# A nanobody against a bacterial SET protein

The nanobody covers a patch of short helices, strands and loops on its target, the bacterial protein annotated as nuclear protein SET. Aromatic and aliphatic side chains lie there among polar groups and exposed backbone. All structures and outcomes here are model predictions, and none has been tested by experiment.

Target sequence: MLVVRDTDSKGRGVFAQKDFAKGEVIEKACVIVIPKKQVKLIVQTVLFNYYFNWHGESGAIALGLTSLFNHSYHPNALYVKNFAKRVIEVIAYQDIDAGEEITVNYNGRVDDVSPVWFDVV

Starting nanobody: DVQLVESGGGLVQAGGSLGLSCAASGTISRFSALGWYRQAPGKQREMVATSGFRGNTYYADSAKGRFTISRDNAKNTVYLQMNSLKPEDTAVYYCNYKEWDASFGVDDYWGQGTQVTVSS

This is the structural model for those sequences.
């Protein structure tokens, strides 16, 4: 259903291998919760670029492809966190055709135009 | 290649505020983090605050609620706003840029440091 490909300017990206309808769950990723006291260790590693904020100043590492989606100010997907079940769902925000890159807004809201600190292509 | 120049240090009274800046020269990689570390005399360098390429930020416990990391992408400049300063915040503050090479790990770049002195 999903494939990881190299992109020209964004490193790796996640692409749809089938059509997704608006509202369809693209991926349901279990997470490994990182206790608050251990977060300082992972932020000094490459994992800093892939972890999610969790509740109580903890972090989470998502299993599967959920950490690999690239940013867009016009995303076609969004994250939904379920703290009790320790999962993150990636949900289609609009219809997505097979072959499209699946993107999210790293600011958390699909319409948030606040600058990210890296150049967006 | 990235070069970092810190500024904004100085002497401030306890309870006061100070803003640090770090101007980066060169092209900022999308696979990078910008942060602030500090080193007090006789102590190891410690992380204060850092920001990753996906927008995540981390603050050391000593900085939470008092310090704010931010950036101006047009100027390639990262800032550390320090409020409610305490004598224990006295240290040399270093800007740090971490760049991850997809094949070969991480490169660290450091600025020259700027002295912050908080008097009681």
């Amino acid at each position: 259903m999903l494939v990881v490909r190299d992109t020209d300017s964004k490193g790796r990206g996640v692409f749809a291998q089938k059509d997704f309808a608006k509202g369809e769950v693209i991926e349901k990723a279990c997470v490994i919760v990182i206790p608050k006291k251990q977060v300082k260790l992972i932020v000094q590693t490459v994992l800093f670029n892939y972890y999610f904020n969790w509740h109580g100043e903890s972090g989470a590492i998502a299993l599967g492809l959920t950490s690999l989606f690239n940013h867009s100010y016009h995303p076609n997907a969004l994250y939904v966190k379920n703290f009790a079940k320790r999962v993150i769902e990636v949900i289609a925000y609009q219809d997505i055709d097979a072959g499209e890159e699946i993107t999210v807004n790293y600011n958390g809201r699909v319409d948030d135009v606040s600058p990210v600190w890296f150049d967006v292509v | 290649d990235v070069q970092l120049v810190e500024s904004g240090g100085g002497l401030v009274q306890a309870g006061g505020s100070l803003g640090l800046s770090c101007a980066a020269s060169g092209t900022i990689s999308r696979f990078s983090a910008l942060g602030w570390y500090r080193q007090a005399p006789g102590k190891q360098r410690e992380m204060v605050a850092t920001s990753g390429f996906r927008g995540n930020t981390y603050y050391a416990d000593s900085a939470k609620g008092r310090f704010t990391i931010s950036r101006d992408n047009a100027k390639n400049t990262v800032y550390l706003q320090m409020n409610s300063l305490k004598p224990e915040d006295t240290a040399v503050y270093y800007c740090n840029y971490k760049e991850w090479d997809a094949s070969f790990g991480v490169d660290d770049y450091w600025g020259q440091g700027t002295q912050v002195t908080v008097s009681s």

Residues are numbered sequentially along each chain, without an antibody numbering scheme. Each candidate is made from the baseline, the best design so far, and compared with it.

## Contacts from CDR2 and CDR3

Mutating the nanobody's asparagine 56 to serine, in CDR2, appears to impair predicted binding. In the baseline, Asn56 lies against the target's Phe48 and Tyr51 and hydrogen bonds to their backbone. The serine candidate cannot be placed reliably, so its contacts are unknown. Serine is also polar, but it may be too short to reach that backbone or cover the rings. Asn56 stays.

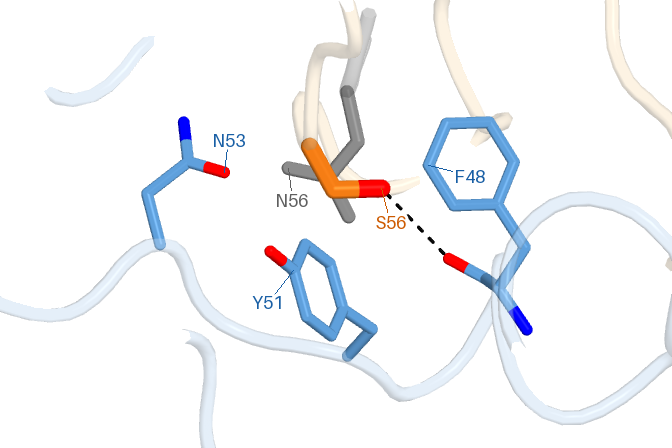
Asparagine 56 to serine near the target's Phe48, Tyr51 and Asn53, with the old side chain gray, the new one orange and target residues blue. The close-ups each come from a single predicted structure, whose polar contacts are dashed; the text follows the consensus of the predictions, so the two can differ.

With tryptophan 100 changed to valine in CDR3, interaction with the target is predicted to be disfavoured. The baseline's Trp100 rests against the target's Thr45 and Val46, while the valine candidate has no dependable pose. A small branched side chain plausibly gives up the ring's contact area and offers no polar interaction in exchange. The baseline is unchanged.

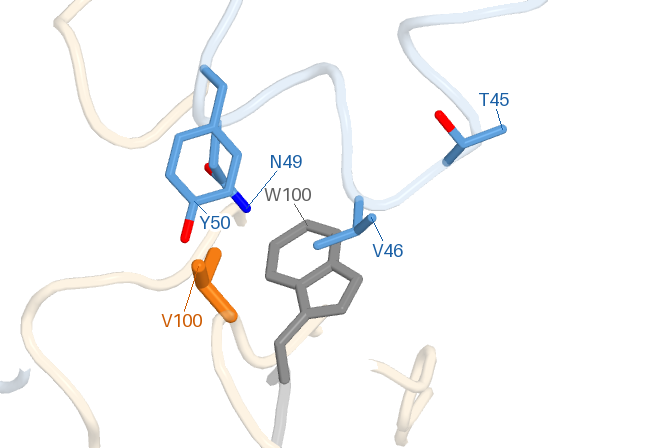
Tryptophan 100 to valine, with the target's Thr45, Val46, Asn49 and Tyr50.

## Across the three loops

The next candidate combines arginine 30 to lysine in CDR1, glycine 52 to asparagine in CDR2 and tryptophan 100 to aspartate in CDR3. The takeaway is that predicted binding improves. The nanobody's Arg30 hydrogen bonds to the backbone of the target's Ser9 and Asp119; Lys30 loses these bonds, stays against Lys10 and reaches Phe118. Gly52 makes a backbone hydrogen bond to the target's Trp117, whereas Asn52 lies against Phe48 and bonds to its backbone.

Asp100 trades tryptophan's nonpolar contacts for a salt bridge with the target's Arg12 and a hydrogen bond to Tyr50, both natural partners for a carboxylate. This candidate alone cannot divide the credit among its mutations. All three enter the baseline.

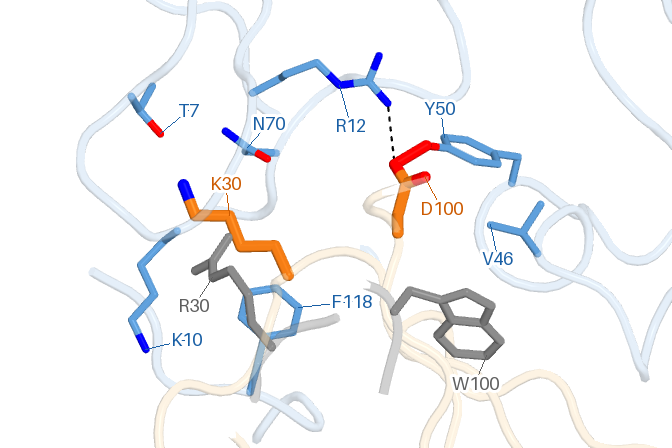
Arginine 30 to lysine and tryptophan 100 to aspartate, with target residues including Lys10, Arg12, Tyr50 and Phe118.

Serine 51 to proline, in CDR2, appears to impair modelled binding severely. The nanobody's Ser51 only grazes the target's Phe48, and the proline candidate yields no trustworthy pose. Lost contact hardly explains so large an effect. Proline restricts the backbone and removes its amide hydrogen, so it may distort the loop that presents the neighbouring residues. Ser51 stays.

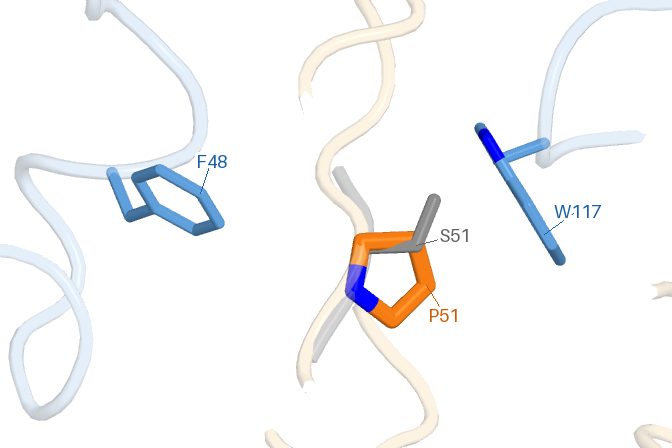
Serine 51 to proline, with the target's Phe48 and Trp117.

Under the variant combining lysine 30 to arginine and serine 32 to aspartate in CDR1 with tyrosine 58 to glutamine in CDR2, interaction is expected to be strongly disfavoured. In the baseline, Lys30 touches the target's Lys10 and Phe118, Ser32 hydrogen bonds to Trp117, and Tyr58 lies along the helix bearing Val39, Lys40 and Val43. The candidate's placement is too uncertain to give new contacts. Removing a ring from that helix or bringing a charge near Trp117 could each be costly, but the effects cannot be separated. None is carried forward.

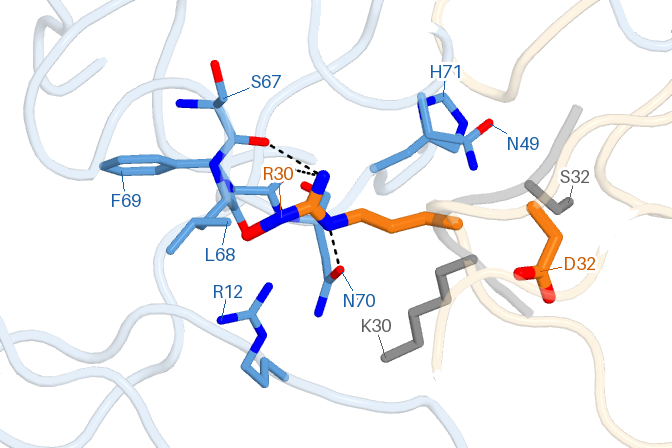
Lysine 30 to arginine and serine 32 to aspartate, with target residues including Arg12, Asn49 and Ser67 through His71.

## CDR2 between the target's Trp117 and Val39

For phenylalanine 53 to histidine, in CDR2, the takeaway is an improvement in computed binding. The nanobody's Phe53 sits against the target's Asn49, Tyr106, Trp117 and Phe118. His53 loses Trp117, keeps the others and hydrogen bonds to the backbone of Asn49. Elsewhere, the nanobody's Glu99 gains a salt bridge with the target's Lys10 and a backbone hydrogen bond to Asn49, while Asn56 loses its bond to the Tyr51 backbone. A smaller ring with polar nitrogens probably suits this mix of aromatic and polar neighbours. His53 joins the baseline.

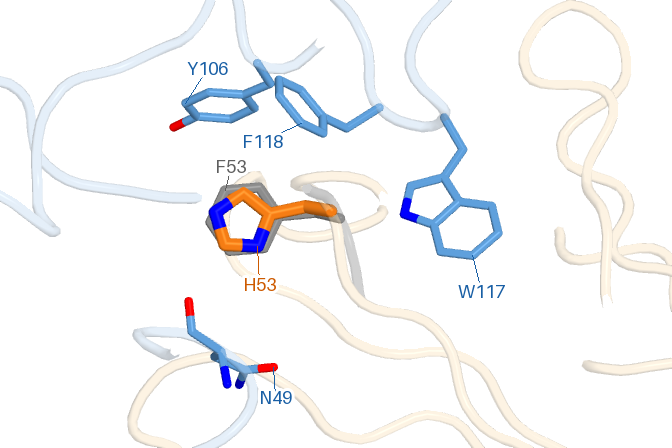
Phenylalanine 53 to histidine, with the target's Asn49, Tyr106, Trp117 and Phe118.

Changing both asparagine 52 and tyrosine 58 to leucine, in CDR2, appears to weaken predicted binding greatly. The baseline's Asn52 bonds to the backbone of the target's Phe48, and Tyr58 covers Val39, Lys40 and Val43. No reliable pose emerges for the double mutant. A leucine side chain can supply neither the amide's hydrogen bond nor the ring's flat face, and either loss could matter. The baseline stands.

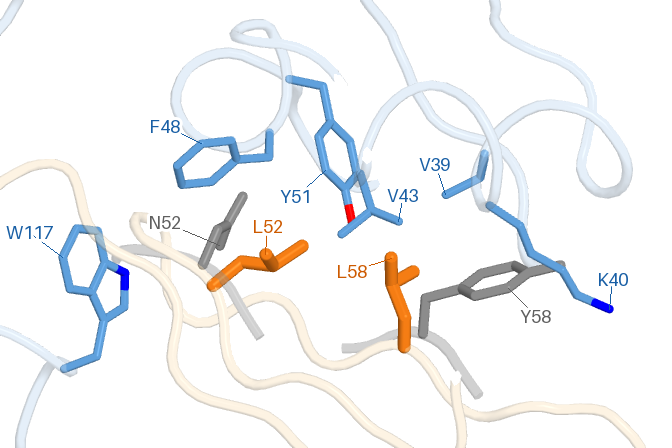
Asparagine 52 and tyrosine 58 to leucine, with target residues including Val39, Lys40, Val43 and Phe48.

With tyrosine 58 to leucine alone, the modelled interaction is strongly disfavoured. Leu58 still touches the target's Val39 and Val43 and reaches Phe48, but it loses Lys40. Other contacts rearrange: the nanobody's Met47 leaves the target's Gln44 and Asn56 leaves Phe48, while Ile28 gains Phe118. Hydrophobicity alone seems insufficient here, perhaps because tyrosine's longer, flatter side chain spans the helix better. This mutation could account for the double mutant's decline, leaving the effect of Leu52 unknown. Tyr58 stays.

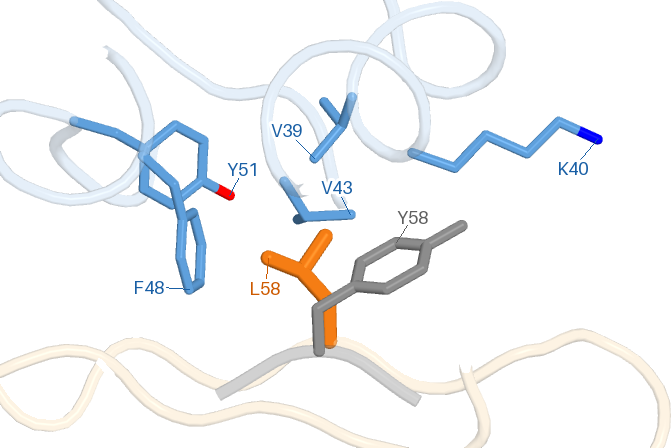
Tyrosine 58 to leucine, with the target's Val39, Lys40, Val43, Phe48 and Tyr51.

Lysine 30 to arginine in CDR1, paired with asparagine 52 to glutamine in CDR2, gives this takeaway: predicted binding deteriorates sharply. In the current baseline, Lys30 hydrogen bonds to the target's Thr7 and touches Phe118. Arg30 bonds to Ser9 instead and touches both Asn70 and Phe118. Gln52 keeps asparagine's contacts with the target's Phe48 and adds a bond to the Tyr51 backbone.

These local contacts do not explain the decline. The nanobody does lose the contact between its Asn56 and the target's Phe48, along with the salt bridge from Glu99 to Lys10, so the longer side chains may disturb the wider fit. Neither mutation can be blamed alone, and neither is kept.

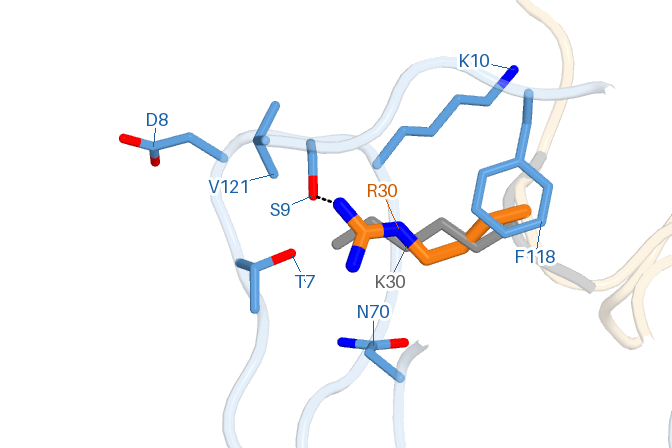
Lysine 30 to arginine, with target residues including Thr7, Ser9, Asn70 and Phe118.

## Around the target's Phe48, Asn49 and Tyr50

Aspartate 100 to leucine, in CDR3, appears to impair computed binding by a wide margin. Leu100 touches the target's Val46 but cannot make aspartate's salt bridge with Arg12 or its hydrogen bond to Tyr50. The nanobody's Ala33 and His53 also lose their hydrogen bonds to the target's Asn49, and Phe31 leaves Leu68. The carboxylate may therefore help hold the neighbouring loops in place. Asp100 stays.

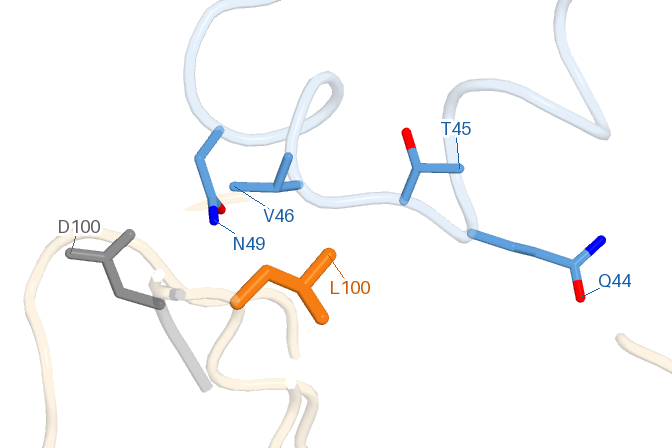
Aspartate 100 to leucine, with the old binder laid onto the new pose and the target's Gln44, Thr45, Val46 and Asn49 drawn.

Under the asparagine 56 to tyrosine variant in CDR2, the predicted interaction is essentially unaffected. The baseline's Asn56 touches the target's Phe48, Tyr51 and Asn53, with a hydrogen bond to the last. Tyr56 loses the bond but touches the same residues and Phe52 as well. The nanobody's His53 also loses its bond to the Asn49 backbone. Added ring contact seems to roughly offset the lost polar interactions, a trade that serine is too small to offer. The baseline keeps Asn56.

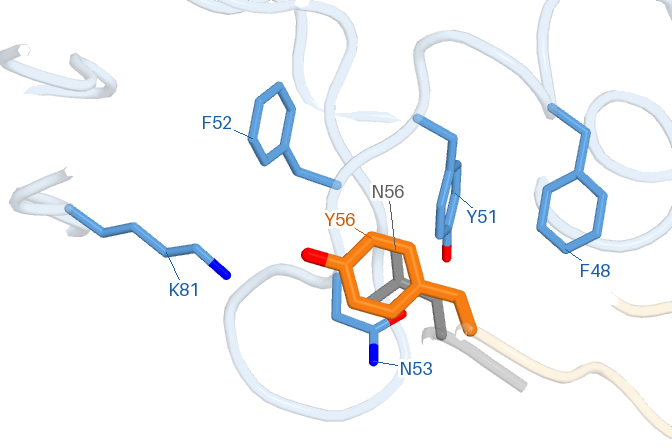
Asparagine 56 to tyrosine, with the target's Phe48, Tyr51, Phe52, Asn53 and Lys81.

When alanine 33 to serine in CDR1 accompanies asparagine 56 to tyrosine, the takeaway is that modelled binding improves. The nanobody's Ala33 touches the target's Phe48 and makes a backbone hydrogen bond to Asn49. Ser33 gives up Phe48, keeps the backbone bond and adds a side-chain bond to Asn49. Tyr56 sits as in the previous candidate. The nanobody's Tyr37 gains the target's Gln44 and Arg54 bonds to the Tyr51 backbone, while His53 and Glu99 lose their bonds to Asn49.

Since Tyr56 alone is about neutral, serine appears to make the difference, plausibly through its small hydroxyl group. Whether it also helps without Tyr56 is untested. Both mutations enter the baseline.

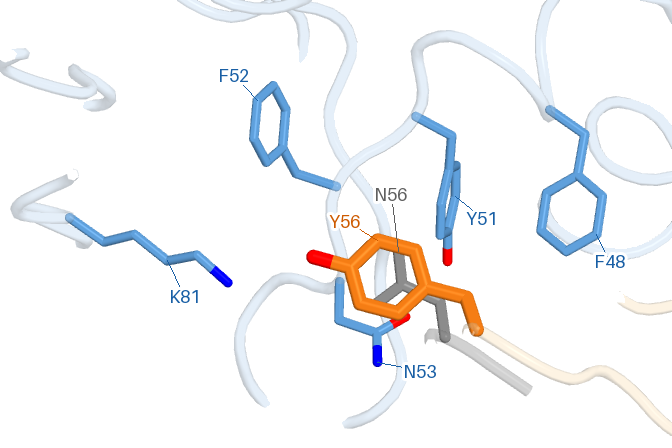
Asparagine 56 to tyrosine in the candidate that also carries Ser33, with the target's Phe48, Tyr51, Phe52, Asn53 and Lys81.

Returning aspartate 100 to tryptophan in CDR3 appears to impair predicted binding. Asp100 pairs with the target's Arg12, hydrogen bonds to Tyr50 and touches Val46, whereas Trp100 only leans against Arg12. This isolates one of the earlier three mutations and supports aspartate over the starting residue. Read with the valine and leucine candidates, it suggests that charge pairing and hydrogen bonding matter more here than hydrophobic bulk. Asp100 stays.

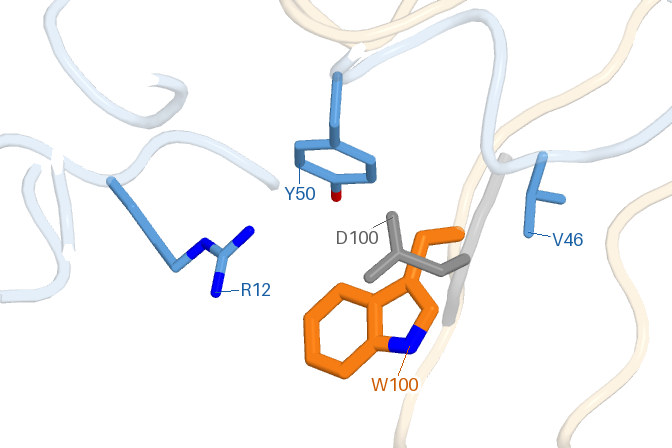
Aspartate 100 to tryptophan, with the target's Arg12, Val46 and Tyr50.

## Small side chains in CDR2 and CDR1

With glycine 55 changed to alanine in CDR2, interaction is expected to be about the same. Neither residue keeps a lasting contact with the target, so the added methyl group probably has little to gain or disturb. The baseline retains Gly55.

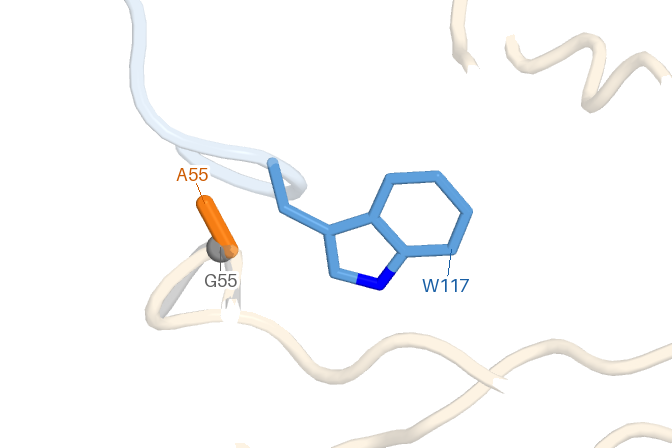
Glycine 55 to alanine, with the target's Trp117.

The takeaway for serine 33 to isoleucine, in CDR1, is that computed binding deteriorates. Ile33 touches the target's Val46, Phe48 and Asn49 but loses serine's hydrogen bonds to Asn49, and the pose shifts. The nanobody's Phe31 moves from the target's Tyr50 and Leu68 to Lys10 and Gly11, and His53 leaves Tyr106. Alanine and serine both keep the backbone bond to Asn49, which suggests that isoleucine is too bulky for that close approach. Ser33 stays.

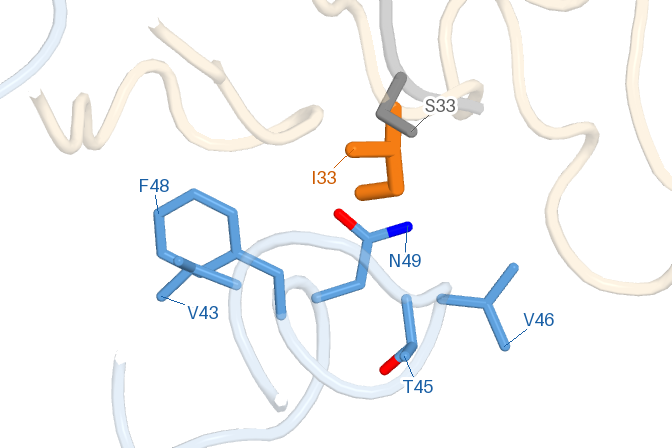
Serine 33 to isoleucine, with the old binder laid onto the new pose and the target's Val43, Thr45, Val46, Phe48 and Asn49 drawn.

## The resulting interface

The best design is the baseline carrying Lys30, Ser33, Asn52, His53, Tyr56 and Asp100. It is predicted to bind far better than the starting nanobody, and its interface is modelled with confidence.

Final nanobody: DVQLVESGGGLVQAGGSLGLSCAASGTISKFSSLGWYRQAPGKQREMVATSNHRGYTYYADSAKGRFTISRDNAKNTVYLQMNSLKPEDTAVYYCNYKEDDASFGVDDYWGQGTQVTVSS

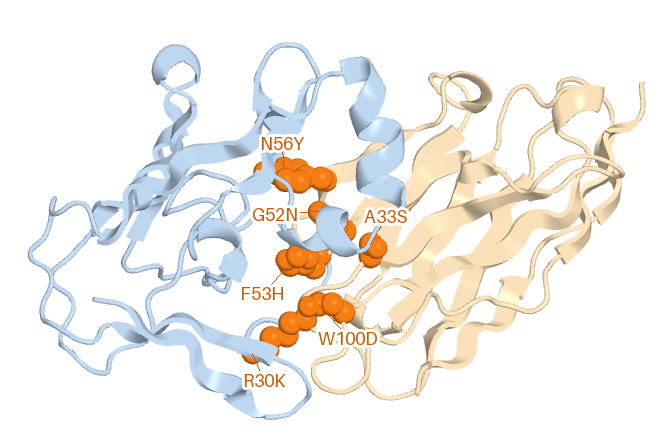
The whole final complex, with the target pale blue, the nanobody pale orange and side chains that differ from the start as orange spheres.

The predictions favour a binder centred on the target's stretch from Phe48 to Tyr51. The target's Asn49 hydrogen bonds with the backbone of the nanobody's Phe31, Ser33 and Lys98, and position 33 does best with a small polar side chain. The nanobody's Asn52 and Arg54 bond to exposed target backbone, though neither is tested alone. To one side, the predictions favour an acidic residue at position 100, facing the target's Arg12 and Tyr50. They also favour tyrosine at 58 along the Val39 to Val43 helix, and histidine over phenylalanine at 53, beside Asn49 and Tyr106. Position 56 accepts asparagine or tyrosine over the target's aromatic rings, and position 55 tolerates alanine.

The same predictions argue against hydrophobic replacements for Asp100, bulk at 33, proline at 51, serine at 56 and leucine at 58. Lengthening positions 30 and 52 together is also disfavoured. Overall, they favour side chains that add a well-matched polar interaction while preserving the fit of the surrounding loops.